# Mutating a minibinder against heterodisulfide reductase subunit B-like protein

Our starting design is a helical minibinder of 83 residues that rests its first, third and fourth helices against the target, heterodisulfide reductase subunit B-like protein. Every structure and outcome here is computed, and none is measured in the laboratory.

Target sequence: MVKYGLFLGCNISFNRPDVEVSMRSIFPALGIELDDLVGQSCCPTWGTMPSVDIVGWCAVAARNLALGEEKGIDLMTACNSCYGSLNEARHKMLTNPEIHRKVNEILATIGKRYEGKAKCRHVAWVLYKDVGLEKLKESIKYTLDGITVAVQPGCHFLWPSEVYPDKEEDPFNPKVLRELCEALGAEAPYYTKLIECCGMGALRSTDPEKSFKLVKEKMENIKEEIDADLIVTTCSSCLIQLDDAQERLRKEGKINFSIPVLHLVQVIALCMGFDPEKVAGICVTPRDEIIKRILENKR

Starting design: AGITAMMQSSIQSLRELARNPSNREKVIELAEKALDLADKIPNRSQRRRFYAALVSSGSSIGSRTGNPEFSDRIRKLVRERRA

Predicted complex (target, then binder):
């Protein structure tokens, strides 16, 4: 039985417990065992911290990776920022022995050590490679038949691809999220702004107007080119950003439509028949109608 | 802004308190206080988001601790407020 340390990071832990519930619901049902990874913290941030203190930045990542390594397991996450930062830090330690040594000097002060063996896998890759599309199809009660999906892989699912344990994705023509949604029955057409940033992270804090402009442009592009019924993302940050920014844009009169947003694991949880209130309840952009459509699509 | 921080703080406090099984009733008491805060949010969408976050938080705690009663109790309290 394949087992992973469930790495939530601060975003899922404190903003999106519904994504956590979705993961805890679907992965055991798909034959993937989860360890609670007691003692985990936030992933290291992408802001200015790596440029200020690369050793400290790596030490935060290594402490979390070490929790899995101590148990002989890799981590699994539904947060793109965590996926990117944990693997980037691992890569820096594996390619820079002096950084790795200094990190372990720091970890030793708290009785920990990181050898560089444990890595972090993204839930989309676990679903794609470990579960597989056929087993996923056979595991659902409801389908996305007749539903058009705009896939949003998010920046840190796609880049920096060279540090990721799963390297088969072409960042300029990504397939993993599309094929997973298609396995659930959706049409997931290409749209021009598919790989563009959602505007979350430091940009949201430092230049909110530019952040919201990126969302507006993506929403208009999706509406015009594919008229999607649903946005599906692998990124917990994109989930929050696209859901929240749409309500603000509508209230300001800058868009006059809405497209509900769900994380991939939430969509799978709904398709497996788990309780929508528990697995997909947190939103400001309305999603009741798309959830009803899914739950009417019996396989 | 301030609503998001209030929600994050409530979820974090529930998770911390629930680490100790002897705090079962304190967890429910804290959830009720968090619901009282949510009740005061004038924006319906934001208020409903906060309720939903508490339901999911209770379900997560119940799953981790093997005590589904957290989920059931919080869900019941939320439904009573939405009725």
């Amino acid at each position: 039985m394949v087992k992973y340390g469930l790495f939530l990071g601060c975003n899922i832990s404190f903003n999106r417990p519904d994504v956590e519930v979705s993961m805890r619901s679907i992965f055991p049902a798909l034959g993937i065992e989860l360890d609670d990874l007691v003692g985990q913290s936030c992933c290291p941030t992408w802001g200015t911290m790596p440029s200020v203190d690369i050793v400290g930045w790596c030490a935060v990542a290594a402490r979390n990776l070490a929790l899995g390594e101590e148990k002989g397991i890799d981590l699994m996450t539904a947060c793109n920022s965590c996926y990117g930062s944990l693997n980037e830090a691992r890569h820096k330690m594996l390619t820079n022995p002096e950084i790795h040594r200094k990190v372990n000097e720091i970890l030793a002060t708290i009785g920990k050590r990181y050898e560089g063996k444990a890595k972090c896998r993204h839930v989309a890759w676990v679903l794609y490679k470990d579960v597989g599309l056929e087993k996923l199809k056979e595991s659902i009660k409801y389908t996305l038949d007749g539903i058009t999906v705009a896939v949003q892989p998010g920046c840190h699912f796609l880049w920096p691809s060279e540090v990721y344990p799963d390297k088969e994705e072409d960042p300029f023509n990504p397939k993993v999220l599309r094929e997973l949604c298609e396995a659930l029955g959706a049409e997931a057409p290409y749209y021009t702004k598919l790989i563009e940033c959602c505007g979350m992270g430091a940009l949201r804090s430092t230049d909110p107007e530019k952040s919201f402009k990126l969302v507006k442009e993506k929403m208009e592009n999706i509406k015009e080119e594919i008229d999607a019924d649903l946005i599906v993302t692998t990124c917990s940050s994109c989930l929050i950003q696209l859901d929240d920014a749409q309500e603000r844009l509508r209230k300001e009169g800058k868009i006059n439509f809405s497209i509900p947003v769900l994380h991939l694991v939430q969509v799978i949880a709904l398709c497996m028949g788990f309780d929508p209130e528990k697995v997909a309840g947190i939103c400001v952009t309305p999603r009741d109608e798309i959830i009803k459509r899914i739950l009417e699509n019996k396989r | 802004a301030g609503i998001t921080a209030m929600m994050q703080s409530s979820i974090q406090s529930l998770r911390e308190l629930a680490r100790n099984p002897s705090n079962r009733e304190k967890v429910i008491e804290l959830a009720e206080k968090a619901l009282d805060l949510a009740d005061k949010i004038p924006n319906r969408s934001q208020r409903r988001r906060f309720y939903a976050a508490l339901v999911s938080s209770g379900s997560s705690i119940g799953s981790r601790t093997g005590n589904p009663e957290f989920s059931d109790r919080i869900r019941k309290l939320v439904r009573e407020r939405r009725a």

The binder's helix 1 lies against target Ser13, Phe14, Asn15 and Pro17. Helix 3 runs from the target loop around Ile282, across Pro17 and Asp18, to Glu20 and Arg24. Helix 4 offers arginines to the target's acidic Asp275 and Glu277. Each step mutates the binder and is compared with the reference, the best design so far.

1. Arg49, in helix 3, rests against target Ile282, Cys283 and Val284. Could you say whether R49K is favourable for binding? Prediction: yes, favourable. Lys49 keeps those contacts and adds a salt bridge to target Asp244, perhaps because the shorter side chain places its charge better. This becomes the reference.

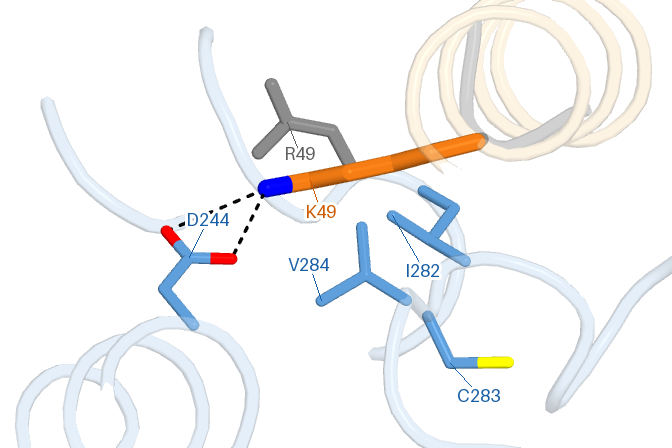
R49K, with the old side chain in gray, the new in orange, and target Asp244, Ile282, Cys283 and Val284 in blue. Here and below, any dashes link polar atoms that lie close in one sampled model; the text follows the consensus of the predictions, so the two can differ.

2. Ser56, in helix 3, touches target Pro17 and Asp18 and hydrogen-bonds to the backbone of Lys278. What is the likely effect of S56Q? Prediction: likely a large loss in binding. The binder can no longer be placed with confidence, which suggests that glutamine is too big for this spot.

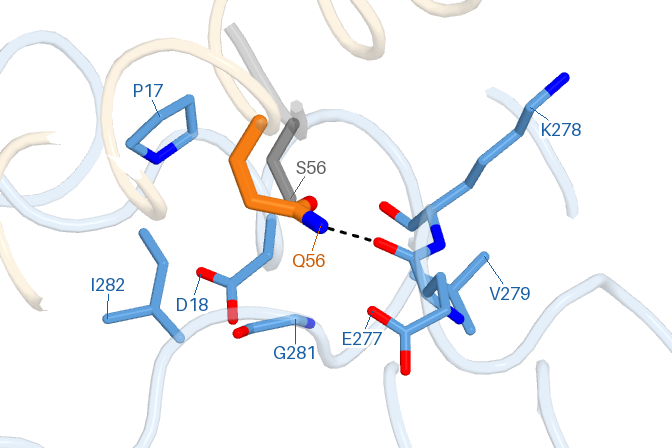
S56Q among target Pro17, Asp18, Lys278 and Ile282.

3. Arg75, in helix 4, pairs with target Asp275, touches Glu277 and sits near the like charge of Lys278. Hypothetically, would R75K make binding worse or better? Prediction: worse. Lys75 pairs with both Asp275 and Glu277, but binder Arg64 loses its salt bridge to target Glu20. That distant loss may outweigh the local gain, and Arg75 stays.

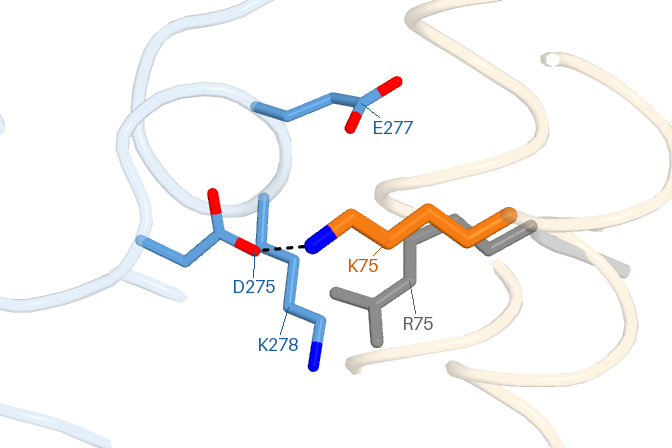
R75K beside target Asp275, Glu277 and Lys278.

4. Gln12, in helix 1, lies against target Phe14. Would you call Q12I a favourable mutation? Prediction: no, strongly unfavourable. No reliable arrangement of the complex emerges. A hydrophobic residue beside an aromatic ring sounds reasonable, but isoleucine branches close to the backbone and may fit poorly where flexible glutamine lies.

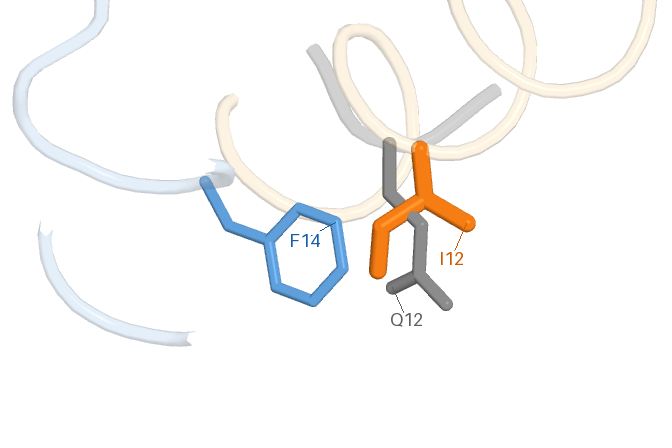
Q12I next to target Phe14.

5. Arg15, in helix 1, touches target Ser13 and forms a salt bridge with Glu20. What is R15Q likely to do? Prediction: likely a large loss in binding. The binder's position becomes uncertain. Glutamine is shorter and uncharged, so losing the pairing with Glu20 is a plausible cause.

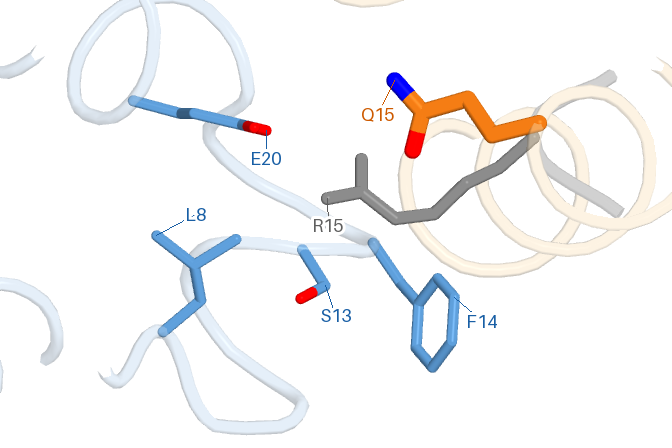
R15Q laid onto the earlier design's pose, with target Ser13, Phe14 and Glu20.

6. Gln8, in helix 1, lies against target Asn15 and hydrogen-bonds to it. Suppose we make Q8L: is binding worse or better? Prediction: far worse. There is no trustworthy placement to inspect, but leucine's side chain cannot make that hydrogen bond, which may be what costs it.

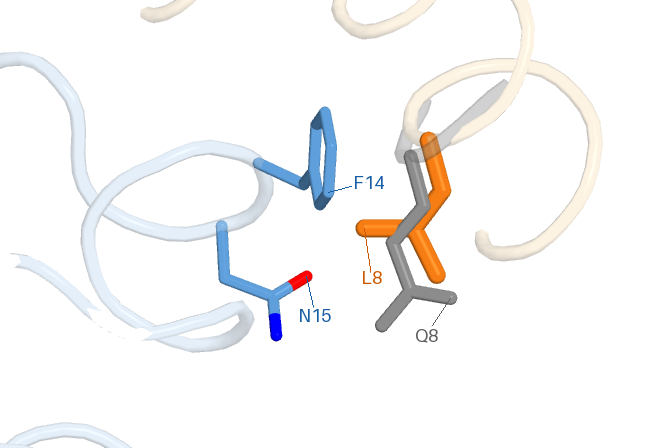
Q8L near target Phe14 and Asn15.

7. Ala52, in helix 3, sits against target Gly281 and Ile282. Is A52V favourable for binding? Prediction: no, strongly unfavourable. The binder finds no convincing seat. Alanine probably lets the helix approach this loop closely, leaving no room for valine's extra methyl groups.

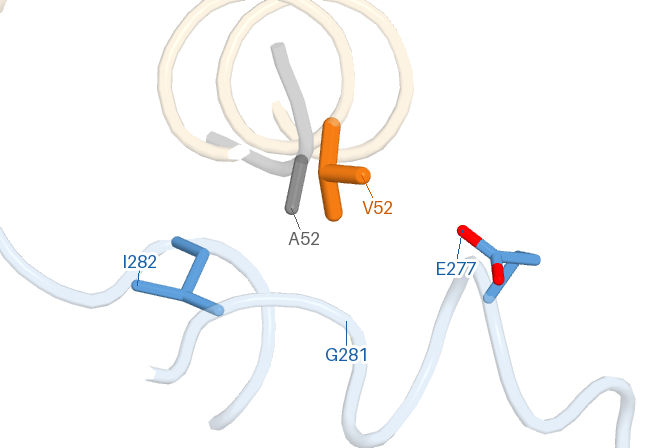
A52V with target Glu277, Gly281 and Ile282.

8. Binder Ser56 still touches target Pro17 and Asp18 and bonds to the Lys278 backbone. What should we expect from S56L? Prediction: likely a large loss in binding. The modelled complex is unreliable. Leucine lacks the hydroxyl and, like glutamine, adds bulk that the site may not accept.

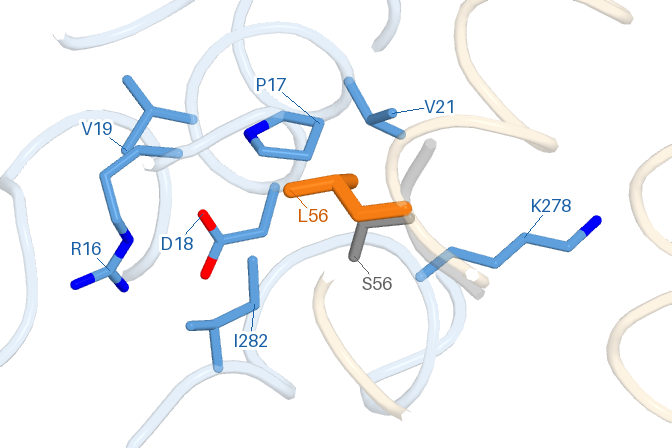
S56L laid onto the earlier design's pose, with target Pro17, Asp18 and Lys278.

9. S56T keeps a hydroxyl at that same position, where serine bonds to the target backbone. Would it make binding worse or better? Prediction: far worse. Again the binder has no dependable position. A hydroxyl alone is apparently not enough, and even one added methyl group may crowd the site.

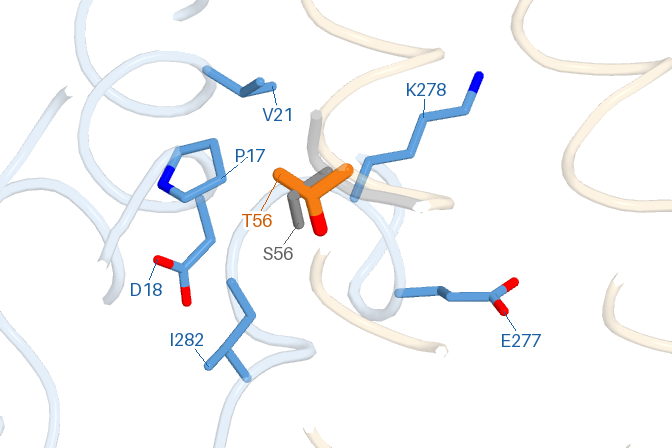
S56T among target Pro17, Asp18, Val21 and Lys278.

10. Binder Lys49 pairs with target Asp244 and lies along Ile282, Cys283 and Val284. Could you say whether K49Q is favourable? Prediction: no, strongly unfavourable. Gln49 keeps only the Ile282 contact, and binder Arg75 stops packing against target Glu277. With lysine ahead of both arginine and glutamine, this position seems to need a positive charge at the right reach.

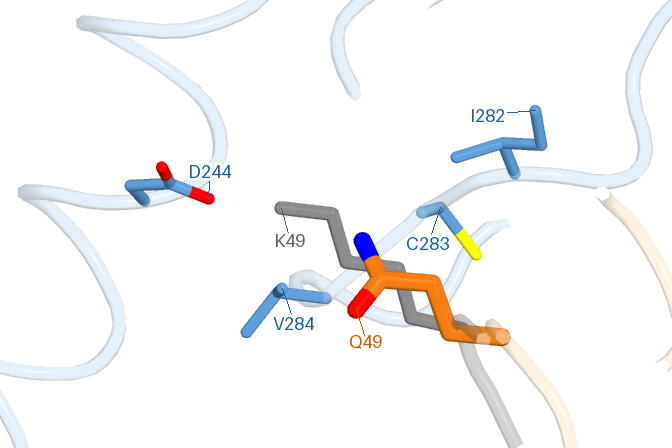
K49Q beside target Asp244, Ile282, Cys283 and Val284.

11. Gln46, in helix 3, only grazes target Glu247 and Val284. What is the likely effect of Q46V? Prediction: likely a loss in binding. Val46 just brushes Val284, and such faint contacts do not explain the result. The reference still carries R49K alone.

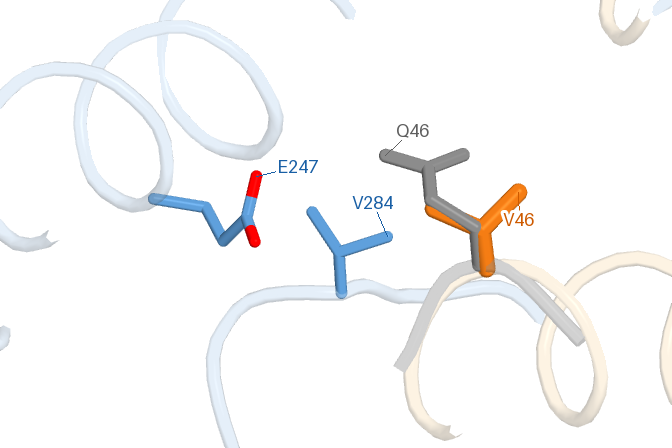
Q46V near target Glu247 and Val284.

12. Val55, in helix 3, leans on target Glu277. Hypothetically, would V55I make binding worse or better? Prediction: better. Ile55 meets the same residue, so the contacts give no clear reason, though its extra carbon may fill the space more fully. V55I joins R49K in the reference.

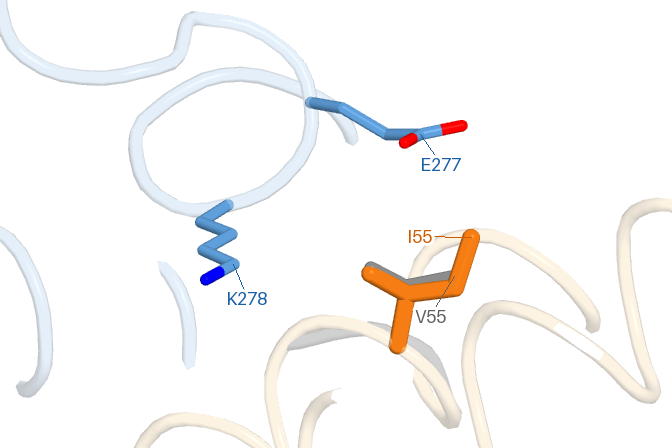
V55I with target Glu277 and Lys278.

13. In this new reference, binder Gln8 still touches and hydrogen-bonds to target Asn15. Is Q8L favourable in this setting? Prediction: no, strongly unfavourable. This time Leu8 settles against target Phe14 and Asn15, but without the hydrogen bond. Hydrophobic contact appears to be a poor substitute for it.

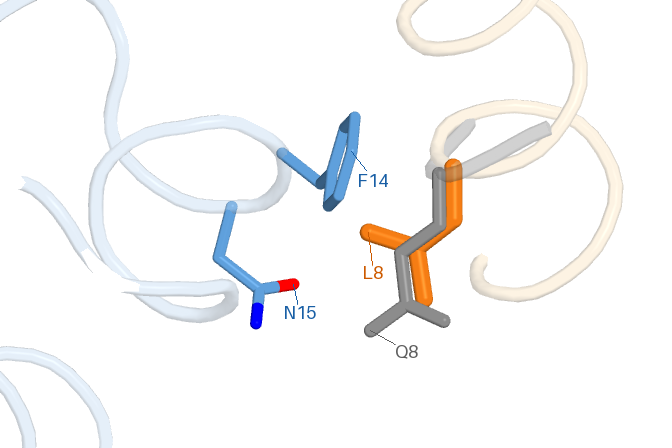
Q8L beside target Phe14 and Asn15.

14. Binder Ser56 keeps its contacts with target Pro17 and Asp18 and its bond to the Lys278 backbone. What is S56V likely to do? Prediction: likely a large loss in binding. Val56 touches Pro17, Asp18, Lys278 and Ile282 but makes no hydrogen bond. Elsewhere, binder Ser45 and Ala52 part from target Val284 and Gly281, respectively, and binder Arg82 loses its salt bridge to target Glu277. The added bulk may be levering the binder away.

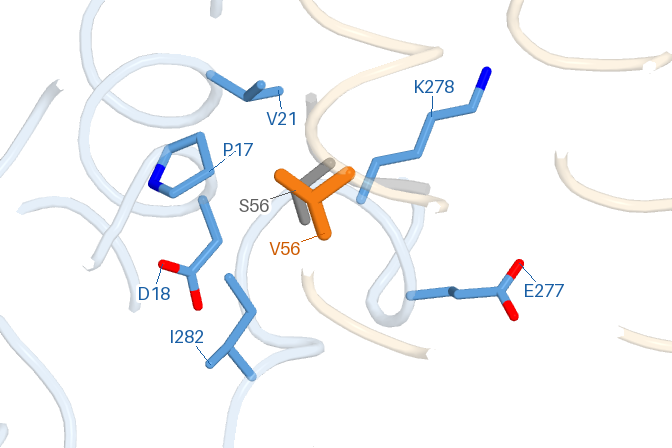
S56V among target Pro17, Asp18, Lys278 and Ile282.

15. Binder Arg15 now touches target Ser13 and Phe14 while pairing with Glu20. Would R15P leave binding worse or better? Prediction: far worse. Where the binder sits is left in doubt. Like glutamine, proline presumably forfeits the salt bridge, and it may also distort helix 1.

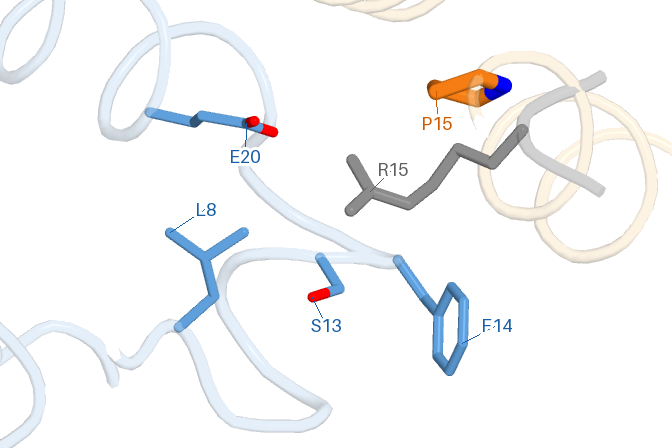
R15P laid onto the earlier design's pose, with target Ser13, Phe14 and Glu20.

16. Ser63, in helix 3, scarcely reaches target Arg24. Would you call S63Q favourable? Prediction: yes, favourable. Gln63 lies against target Val21 and Arg24 and hydrogen-bonds to Ser25 and the Val21 backbone. Binder Ser60 meanwhile trades its hydrogen bond to target Glu20 for simple contact. The longer polar side chain probably helps by spanning a gap that serine cannot, and S63Q enters the reference.

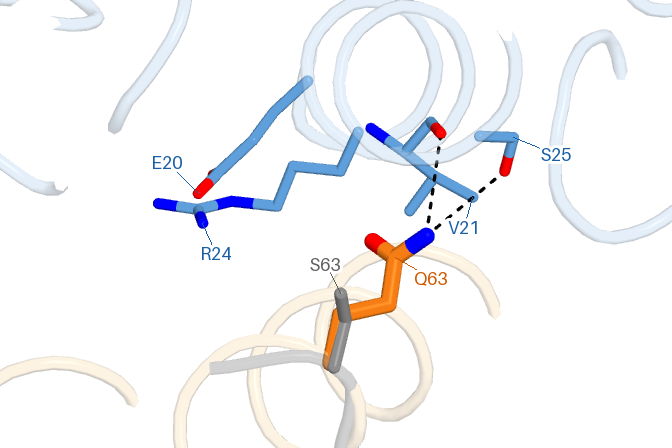
S63Q with target Glu20, Val21, Arg24 and Ser25.

17. Binder Ser56, bonded to the target's Lys278 backbone, sits against Pro17 and the acidic Asp18. What should we expect from S56K? Prediction: likely a large loss in binding. No credible complex results. Any attraction to Asp18 seems unable to offset lysine's size, so serine stays.

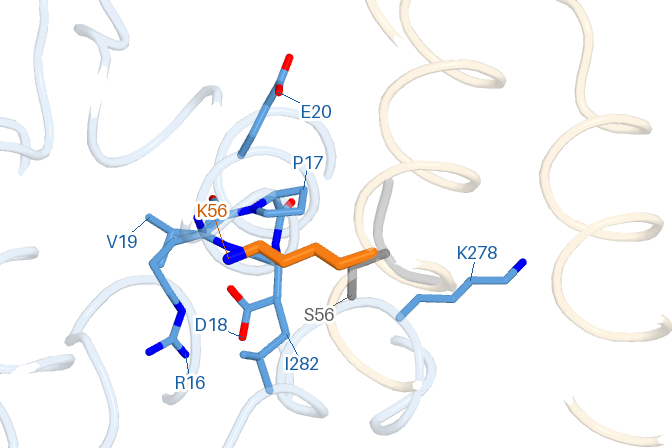
S56K laid onto the earlier design's pose, with target Pro17, Asp18, Glu20 and Lys278.

The best design is the reference from step 16, carrying R49K, V55I and S63Q. It is predicted to bind far better than the start, and its interface is modelled with confidence.

Final design: AGITAMMQSSIQSLRELARNPSNREKVIELAEKALDLADKIPNRSQRRKFYAALISSGSSIGQRTGNPEFSDRIRKLVRERRA

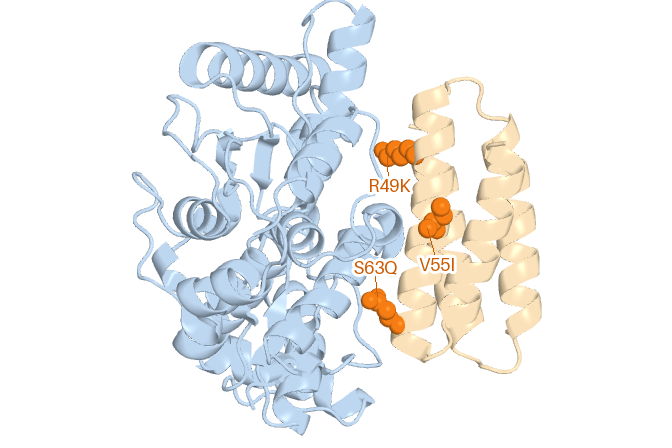
The whole final complex, with the target in pale blue, the binder in pale orange, and the side chains changed by R49K, V55I and S63Q as orange spheres.

So what does this target want from a binder? Along helix 3, the predictions favour small residues in the middle: Ala52 against the target loop, and Ser56 bonding to the target's Lys278 backbone. Around them they favour lysine at 49 to pair with target Asp244, isoleucine at 55 against Glu277, and glutamine at 63 to reach Val21 and Ser25.

On helix 1, they favour keeping Gln8 for its hydrogen bond to target Asn15, Gln12 against Phe14, and Arg15 paired with Glu20. Binder Arg64 also pairs with Glu20, while on helix 4, Arg75 and Arg82 meet the acidic patch of target Asp275 and Glu277, with arginine preferred to lysine at 75.

The predictions weigh against adding bulk at binder positions 52 or 56, removing the positive charge at 15 or 49, and replacing the glutamines at 8, 12 or 46 with the branched hydrophobic residues tried there.